# Minibinder variants against a Thermaceae inorganic diphosphatase

The target is an inorganic diphosphatase from Thermaceae, an enzyme that hydrolyses pyrophosphate to phosphate.

Target sequence: MRAKMLVEWSLGTAERYSWDGERLVPKEPPWRPEWGLAPVNYGLIPGYHNPADHDTLDAIWAGREPVPVGSWLEGEVLGMIWVSDGDHKIILGHPQNLSDLDLGVLWQWFRKRQPRLASAEEAEAFVRSL

The site combines hydrophobic helical residues, including Leu98, Leu103 and Trp107, with strand residues such as Leu78, Leu117 and Ala118. The binder is a 90-residue miniprotein.

Starting binder sequence: SKERERLLRKLKKDIKKVKPYYIRRMGGRASPEAIRLMGKFLKDEADDTDIIRFLDLMLKAAPYLFGGTPATNKLVDSVLITTFQLLNLQ

A model of the two together, with the target as the first chain:
């Protein structure tokens, strides 16, 4: 399955944005210590609604290079970070770049949400269910 | 497949290094099942069910395994990613 994501928070930066449907606006600063610098290029996949988030489906990009906020990325659904509150994060990218994820930092980032790593097949089933 | 064989060889190399670290770091939290599964990978006896179970056990251990050194963090990350790549080939 291929999908396209909008980057809202660039890897290694503190400045997070949120897409309101028309433009990217600065998001209120995270007040939790685990939200300091983005551990990954983070954003959303438009056209899907996740009921657990009351908003758009979230995604992370498999890569080690920062991507500017407002960039569009297209790739394969490579898997999903399942979290206990249902606000799962789709892993998007190229299969050969999956090893560019820093799982240590991501697991620390999600540590309070009982994170699990779901396969590409499970992630695709989740996306199709939305 | 050739990719599956490559990933299994890589995981075997990483398990040789991660097994003593896992035992040391986890102490009484170490899972006997995780250690048994590492043995299966080292003997080239692990199947698809073993891959699924091993990933689950190692992800549950991850909060305790990370935070050692940069080298041990990279080793743990390599084990998790390689196991996940094997899972996605199923």
């Amino acid at each position: 399955m291929r999908a396209k994501m909008l980057v809202e928070w660039s890897l290694g930066t503190a400045e997070r944005y949120s897409w309101d449907g028309e433009r990217l606006v600065p998001k209120e600063p995270p007040w939790r210590p685990e939200w300091g610098l983005a551990p990954v290029n983070y954003g959303l996949i438009p056209g899907y609604h996740n009921p657990a988030d009351h908003d758009t489906l979230d995604a992370i990009w498999a890569g080690r290079e920062p991507v500017p906020v407002g960039s569009w990325l297209e790739g394969e659904v490579l898997g999903m970070i399942w979290v206990s509150d249902g606000d799962h994060k789709i892993i998007l990218g190229h299969p050969q770049n999956l090893s560019d994820l820093d799982l240590g930092v991501l697991w620390q980032w999600f540590r309070k949400r009982q994170p699990r790593l779901a396969s590409a097949e499970e992630a695709e089933a989740f996306v199709r269910s939305l | 497949s050739k990719e599956r064989e490559r990933l299994l060889r890589k995981l075997k190399k990483d398990i040789k290094k991660v097994k003593p670290y896992y035992i040391r770091r986890m102490g009484g939290r170490a899972s006997p099942e995780a250690i048994r599964l590492m043995g299966k990978f080292l003997k080239d006896e692990a199947d698809d069910t073993d891959i699924i179970r091993f990933l689950d056990l190692m992800l549950k251990a991850a909060p305790y395994l990370f935070g050692g050194t940069p080298a041990t963090n990279k080793l743990v990350d390599s084990v998790l990613i390689t196991t996940f790549q094997l899972l996605n080939l199923q």

The starting binder meets the site through Leu59 on helix 3, Phe66 in a loop, and a face of helix 4 running from Asp77 to Asn88. Each design is made from and compared with the incumbent, the best design so far. All structures and binding outcomes here are computed predictions, not measurements.

## 1. Asn88 to Leu

Changing binder Asn88 to Leu makes predicted affinity fall sharply. Near the end of helix 4, Asn88 hydrogen-bonds to the backbone of target Leu78 and Ala120. Leucine is similar in size but has no polar side-chain group, which may be why the variant cannot be placed reliably on the target.

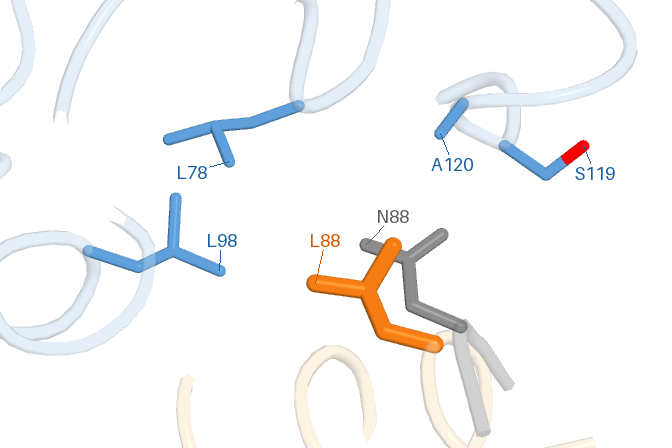
Binder Asn88 to Leu, with the old side chain gray, the new one orange, and target Leu78, Leu98, Ser119 and Ala120 blue. In every panel, a dashed line is a polar contact in that particular model; the text goes by what most predictions agree on, which may be fewer bonds.

## 2. Gln85 to Asp

With Gln85 to Asp on helix 4, the binder is predicted to bind worse. Glutamine only grazes target Leu98 and Ser99, and aspartate keeps just the slight contact with Leu98. Such marginal contacts explain little, though the shorter reach may contribute.

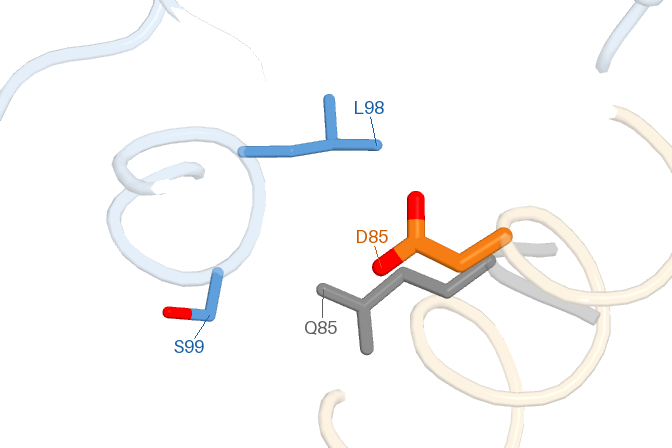
Binder Gln85 to Asp beside target Leu98 and Ser99.

## 3. Phe84 to Tyr

Phe84 to Tyr is predicted to be very harmful. The binder's phenylalanine projects from helix 4 against target Leu98, Leu117, Ala118 and Ser119, whereas the tyrosine variant has no dependable binding geometry. The added hydroxyl may find neither room nor a partner in this largely nonpolar patch.

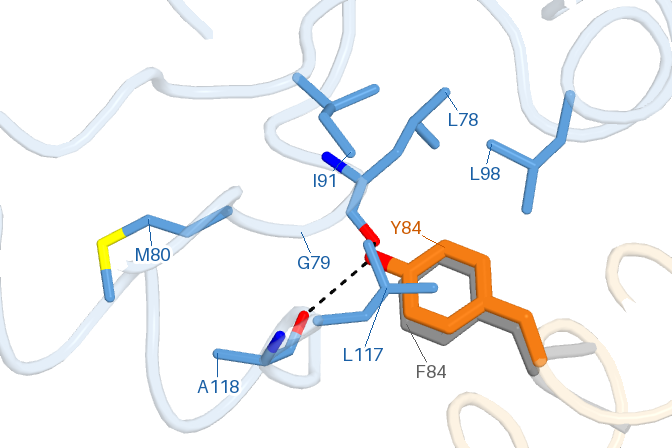
Binder Phe84 to Tyr among target Leu78, Leu98, Leu117 and Ala118.

## 4. Phe84 to Met

The design carrying Phe84 to Met is far inferior by the score. Its placement is uncertain, so it is unclear whether methionine replaces any of the ring's packing around target Leu98 and Leu117. Hydrophobicity alone appears insufficient, and a long, flexible side chain may be costly to hold in place.

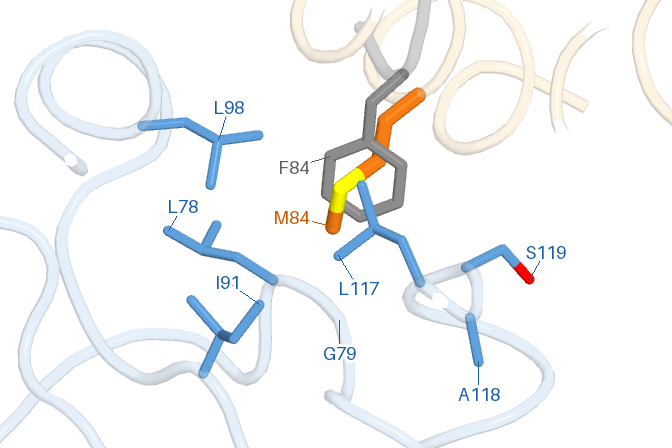
Binder Phe84 to Met with target Leu98, Leu117, Ala118 and Ser119.

## 5. Phe84 to Glu

Predicted affinity falls steeply with Phe84 to Glu, and no convincing complex emerges. Occupying the ring's place against target Leu98 and Leu117 would probably strip water from the carboxylate without offering a compensating charge.

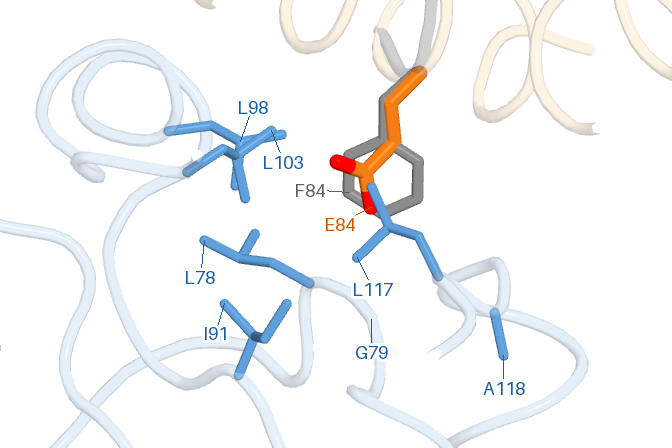
Binder Phe84 to Glu, laid onto the incumbent's pose, near target Leu98, Leu103, Leu117 and Ala118.

## 6. Phe84 to Val

Phe84 to Val is predicted to be harmful, though less so than the preceding substitutions here. Valine is nonpolar and compact, and in this binder it may leave the ring's contacts with target Leu98, Ala118 and Ser119 unreplaced. The modelled arrangement is too uncertain to confirm this.

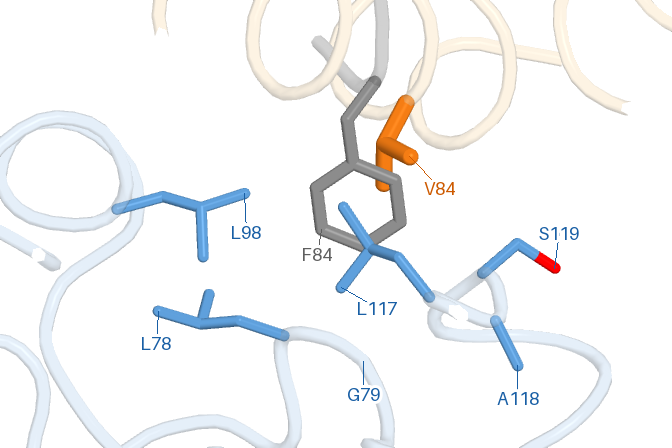
Binder Phe84 to Val with target Leu98, Leu117, Ala118 and Ser119.

## 7. Asn88 to Met

A binder with Asn88 to Met is predicted to bind far worse, and its position on the target is unresolved. Like leucine, methionine cannot reproduce the amide's hydrogen bonds to the backbone of target Leu78 and Ala120, a likely cause of the loss.

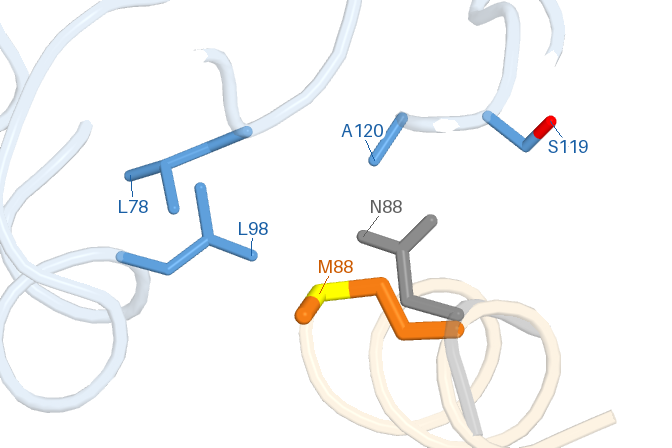
Binder Asn88 to Met, superimposed on the incumbent's pose, beside target Leu78, Ser119 and Ala120.

## 8. Ile81 to Lys and Phe84 to Val

Combining Ile81 to Lys with Phe84 to Val greatly lowers predicted affinity. In the incumbent, Ile81 on helix 4 rests against target Ser99 and Leu103; the variant has no trustworthy docking. Valine alone costs less in design 6, suggesting that lysine adds harm, perhaps by bringing charge into a nonpolar contact.

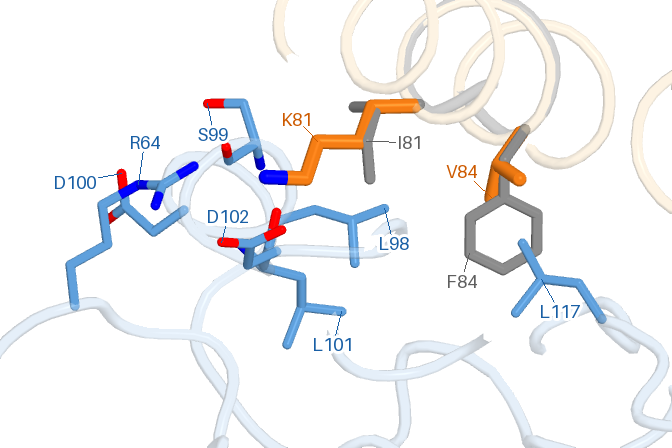
Binder Ile81 to Lys and Phe84 to Val, laid onto the incumbent's pose, with target Leu98, Ser99, Asp102 and Leu117.

## 9. Asp77 to Leu and Ile81 to Arg

Together, Asp77 to Leu and Ile81 to Arg are predicted to be very harmful. Binder Asp77 lies against target Leu103 and hydrogen-bonds to the backbone of Leu103 and Gly104, despite the like charge of target Asp102 nearby. Leucine removes that repulsion but also the bonding group, while arginine replaces a hydrophobic contact with a charged one. No reliable complex is obtained, and neither substitution can be blamed alone.

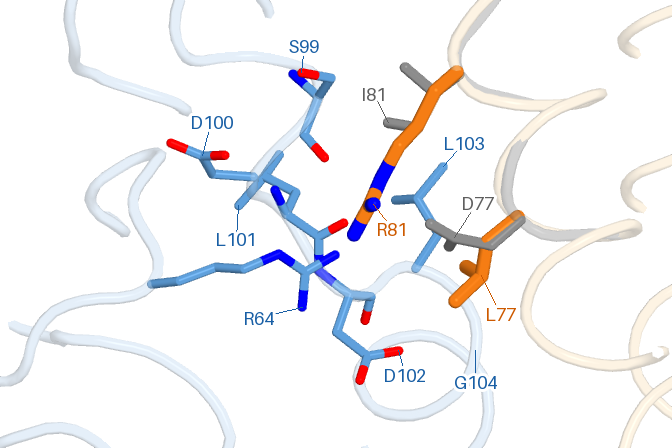
Binder Asp77 to Leu and Ile81 to Arg, overlaid on the incumbent's pose, with target Ser99, Asp102, Leu103 and Gly104.

## 10. Gln85 to Thr

Gln85 to Thr is inferior by the score. Like aspartate, threonine brushes target Leu98 and loses the faint contact with Ser99. Both replacements are shorter than glutamine, so reach may matter more than charge, although the contacts are thin evidence.

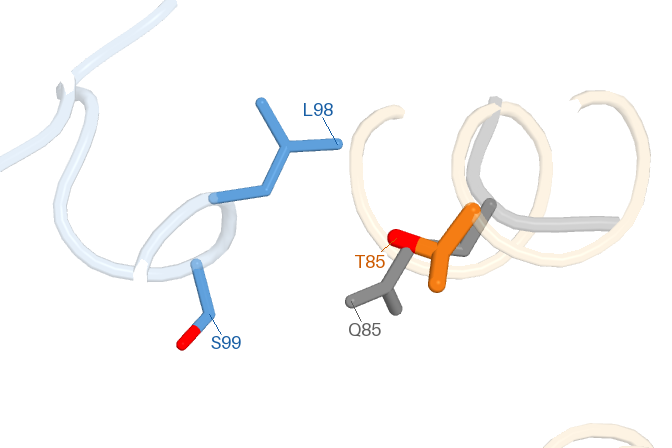
Binder Gln85 to Thr beside target Leu98 and Ser99.

## 11. Leu80 to Glu

Leu80 to Glu brings a large fall in predicted affinity. This helix 4 leucine sits against target Leu103, as do binder Phe66, Asp77 and Ile81. A new charge probably disrupts that mostly hydrophobic cluster, and the variant finds no well-defined placement.

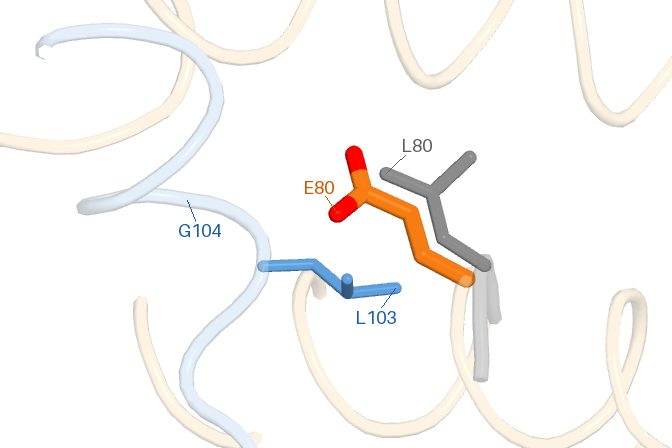
Binder Leu80 to Glu near target Leu103 and Gly104.

## 12. Asn88 to His

The Asn88 to His design is predicted to bind much worse, with no clear binding mode. Histidine can form hydrogen bonds, but its bulkier ring probably cannot meet the backbone of target Leu78 and Ala120 as asparagine does. The starting binder remains the incumbent.

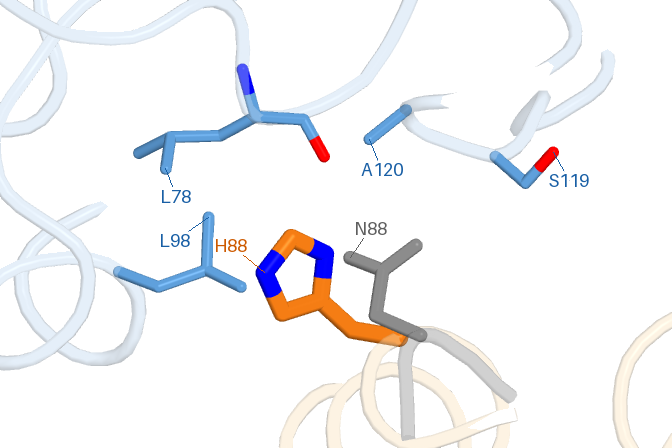
Binder Asn88 to His with target Leu78, Leu98, Ser119 and Ala120.

## 13. Leu59 to Asn

Leu59 to Asn makes predicted affinity rise sharply, and this design becomes the incumbent. On helix 3, leucine lies against target Trp107 and Leu117. Asparagine instead contacts target Arg116 and Leu117 and hydrogen-bonds to the Leu117 backbone, while binder Ala62 and Phe66 pick up contacts with Trp107. The likely benefit is that a small amide satisfies a backbone group on the target strand while other residues keep the tryptophan covered.

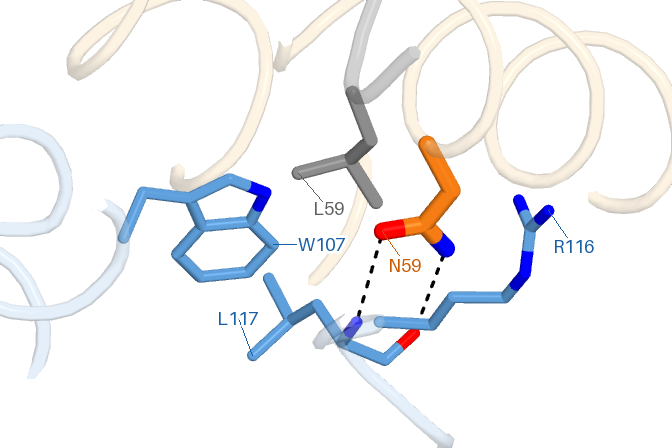
Binder Leu59 to Asn with target Trp107, Arg116 and Leu117.

## 14. Asp77 to Glu

Asp77 to Glu is far inferior to the new incumbent by the score. Both acids contact target Leu103, hydrogen-bond to its backbone and sit near target Asp102, so the contacts do not explain the difference. The extra methylene may make the same bond harder to form without strain.

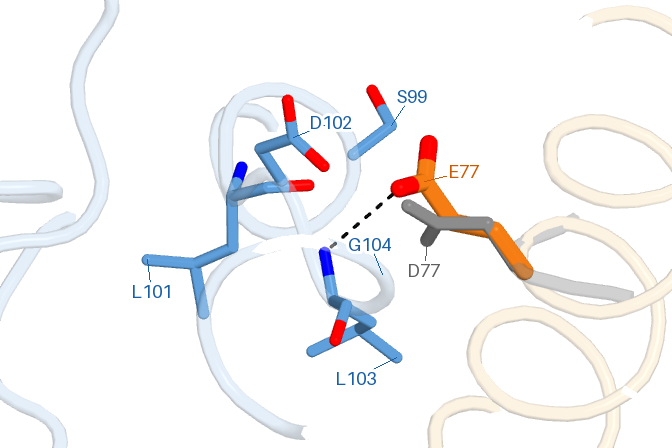
Binder Asp77 to Glu beside target Asp102, Leu103 and Gly104.

## 15. Ile52 to Arg and Leu87 to Ile

The pair Ile52 to Arg and Leu87 to Ile is predicted to be helpful, and both are carried forward. Position 52 on helix 3 makes no consistent target contact with either side chain. On helix 4, leucine's packing against target Ser119 dwindles to a light touch with isoleucine. These contacts do not account for the gain, and neither substitution can be credited separately.

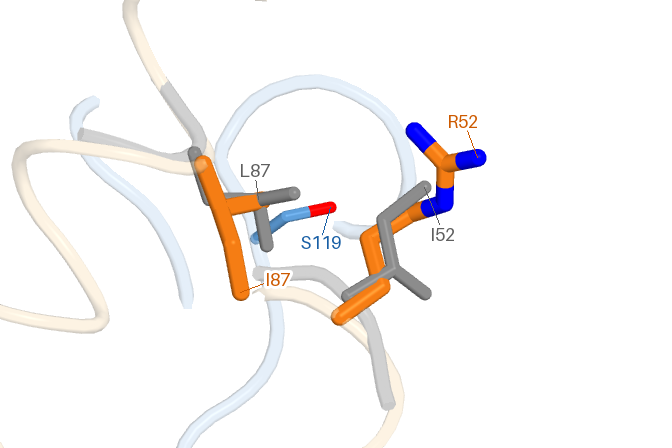
The binder with Ile52 to Arg and Leu87 to Ile, shown with target Ser119.

## 16. Phe84 to Val

With Phe84 to Val, the binder is predicted to bind better and becomes the incumbent. Phenylalanine contacts target Leu78, Leu98, Leu117, Ala118 and Ser119, whereas valine retains only Leu117. Binder Ile87 now packs against target Ser119, and binder Asn88 against Ala120. Meanwhile, binder Asn59 loses its packing on Leu117, and binder Pro63 its contact with Trp107.

The smaller side chain may let the end of helix 4 settle closer. The same substitution is predicted to be harmful in design 6, so its effect apparently depends on one or more of Asn59, Arg52 and Ile87.

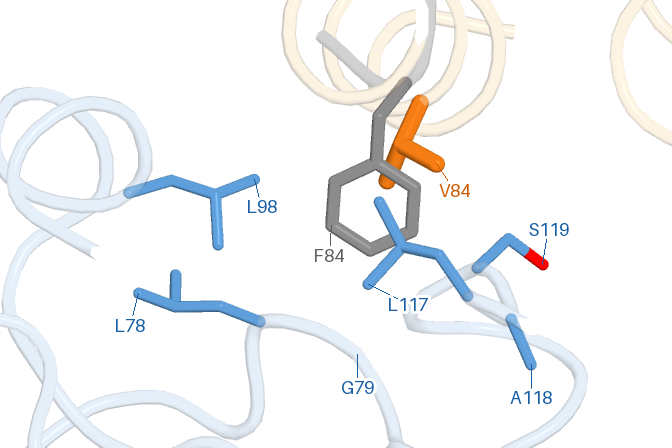
Binder Phe84 to Val among target Leu78, Leu98, Leu117 and Ser119.

## 17. Lys60 to Arg

Lys60 to Arg leaves predicted affinity essentially unchanged, so the incumbent stays. The helix 3 lysine has no persistent target contact, while arginine comes near the like-charged target Arg116. Any repulsion seems small, perhaps because water screens it.

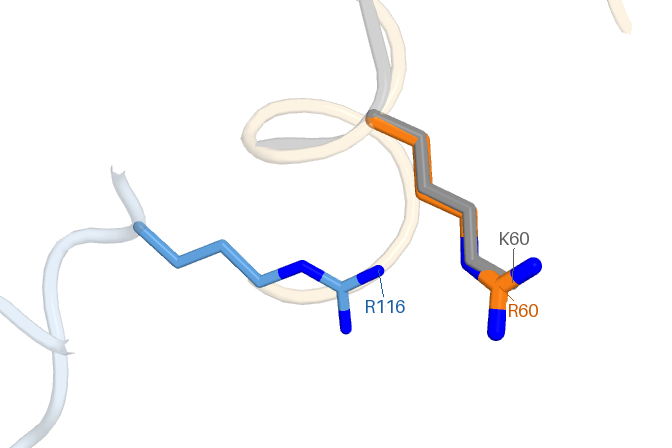
Binder Lys60 to Arg near target Arg116.

## The overall best design

Design 16 ranks highest, carrying Ile52 to Arg, Leu59 to Asn, Phe84 to Val and Leu87 to Ile. It is predicted to bind far better than the start, through a confidently modelled interface.

Final binder sequence: SKERERLLRKLKKDIKKVKPYYIRRMGGRASPEAIRLMGKFLKDEADDTDIRRFLDLMNKAAPYLFGGTPATNKLVDSVLITTVQLINLQ

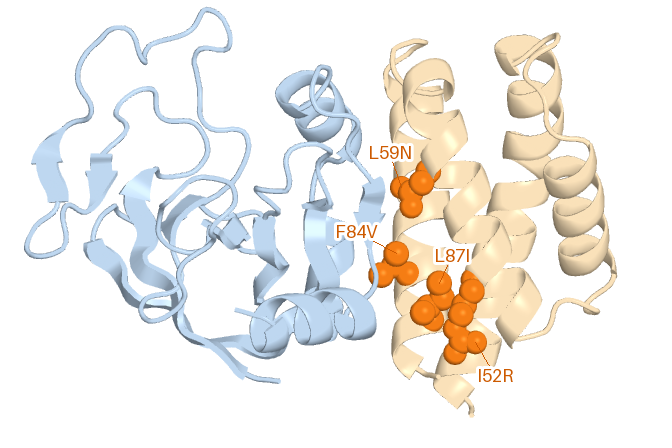
The final complex, with the target pale blue, the binder pale orange and side chains that differ from the start as orange spheres.

## What this target wants from a binder

The predictions favor short polar side chains that hydrogen-bond to the target backbone: binder Asn59 to Leu117, Asp77 to Leu103, and Asn88 to Leu78 and Ala120. Exact fit seems important, since glutamate at 77 and leucine, methionine or histidine at 88 all sharply lower predicted affinity.

Between these anchors, the modelled interface is mostly hydrophobic. Binder Phe66, Leu80 and Ile81 surround target Leu103, while Ala62 and Phe66 cover target Trp107. Binder Asp56 adds a salt bridge to target Arg116, though its contribution is untested.

At binder position 84, the predictions favor phenylalanine in the starting background and valine once Asn59, Arg52 and Ile87 are present. They favor keeping Gln85 over shorter polar residues, and avoiding tyrosine, methionine or glutamate at 84, glutamate at 80, and probably positive charge at 81.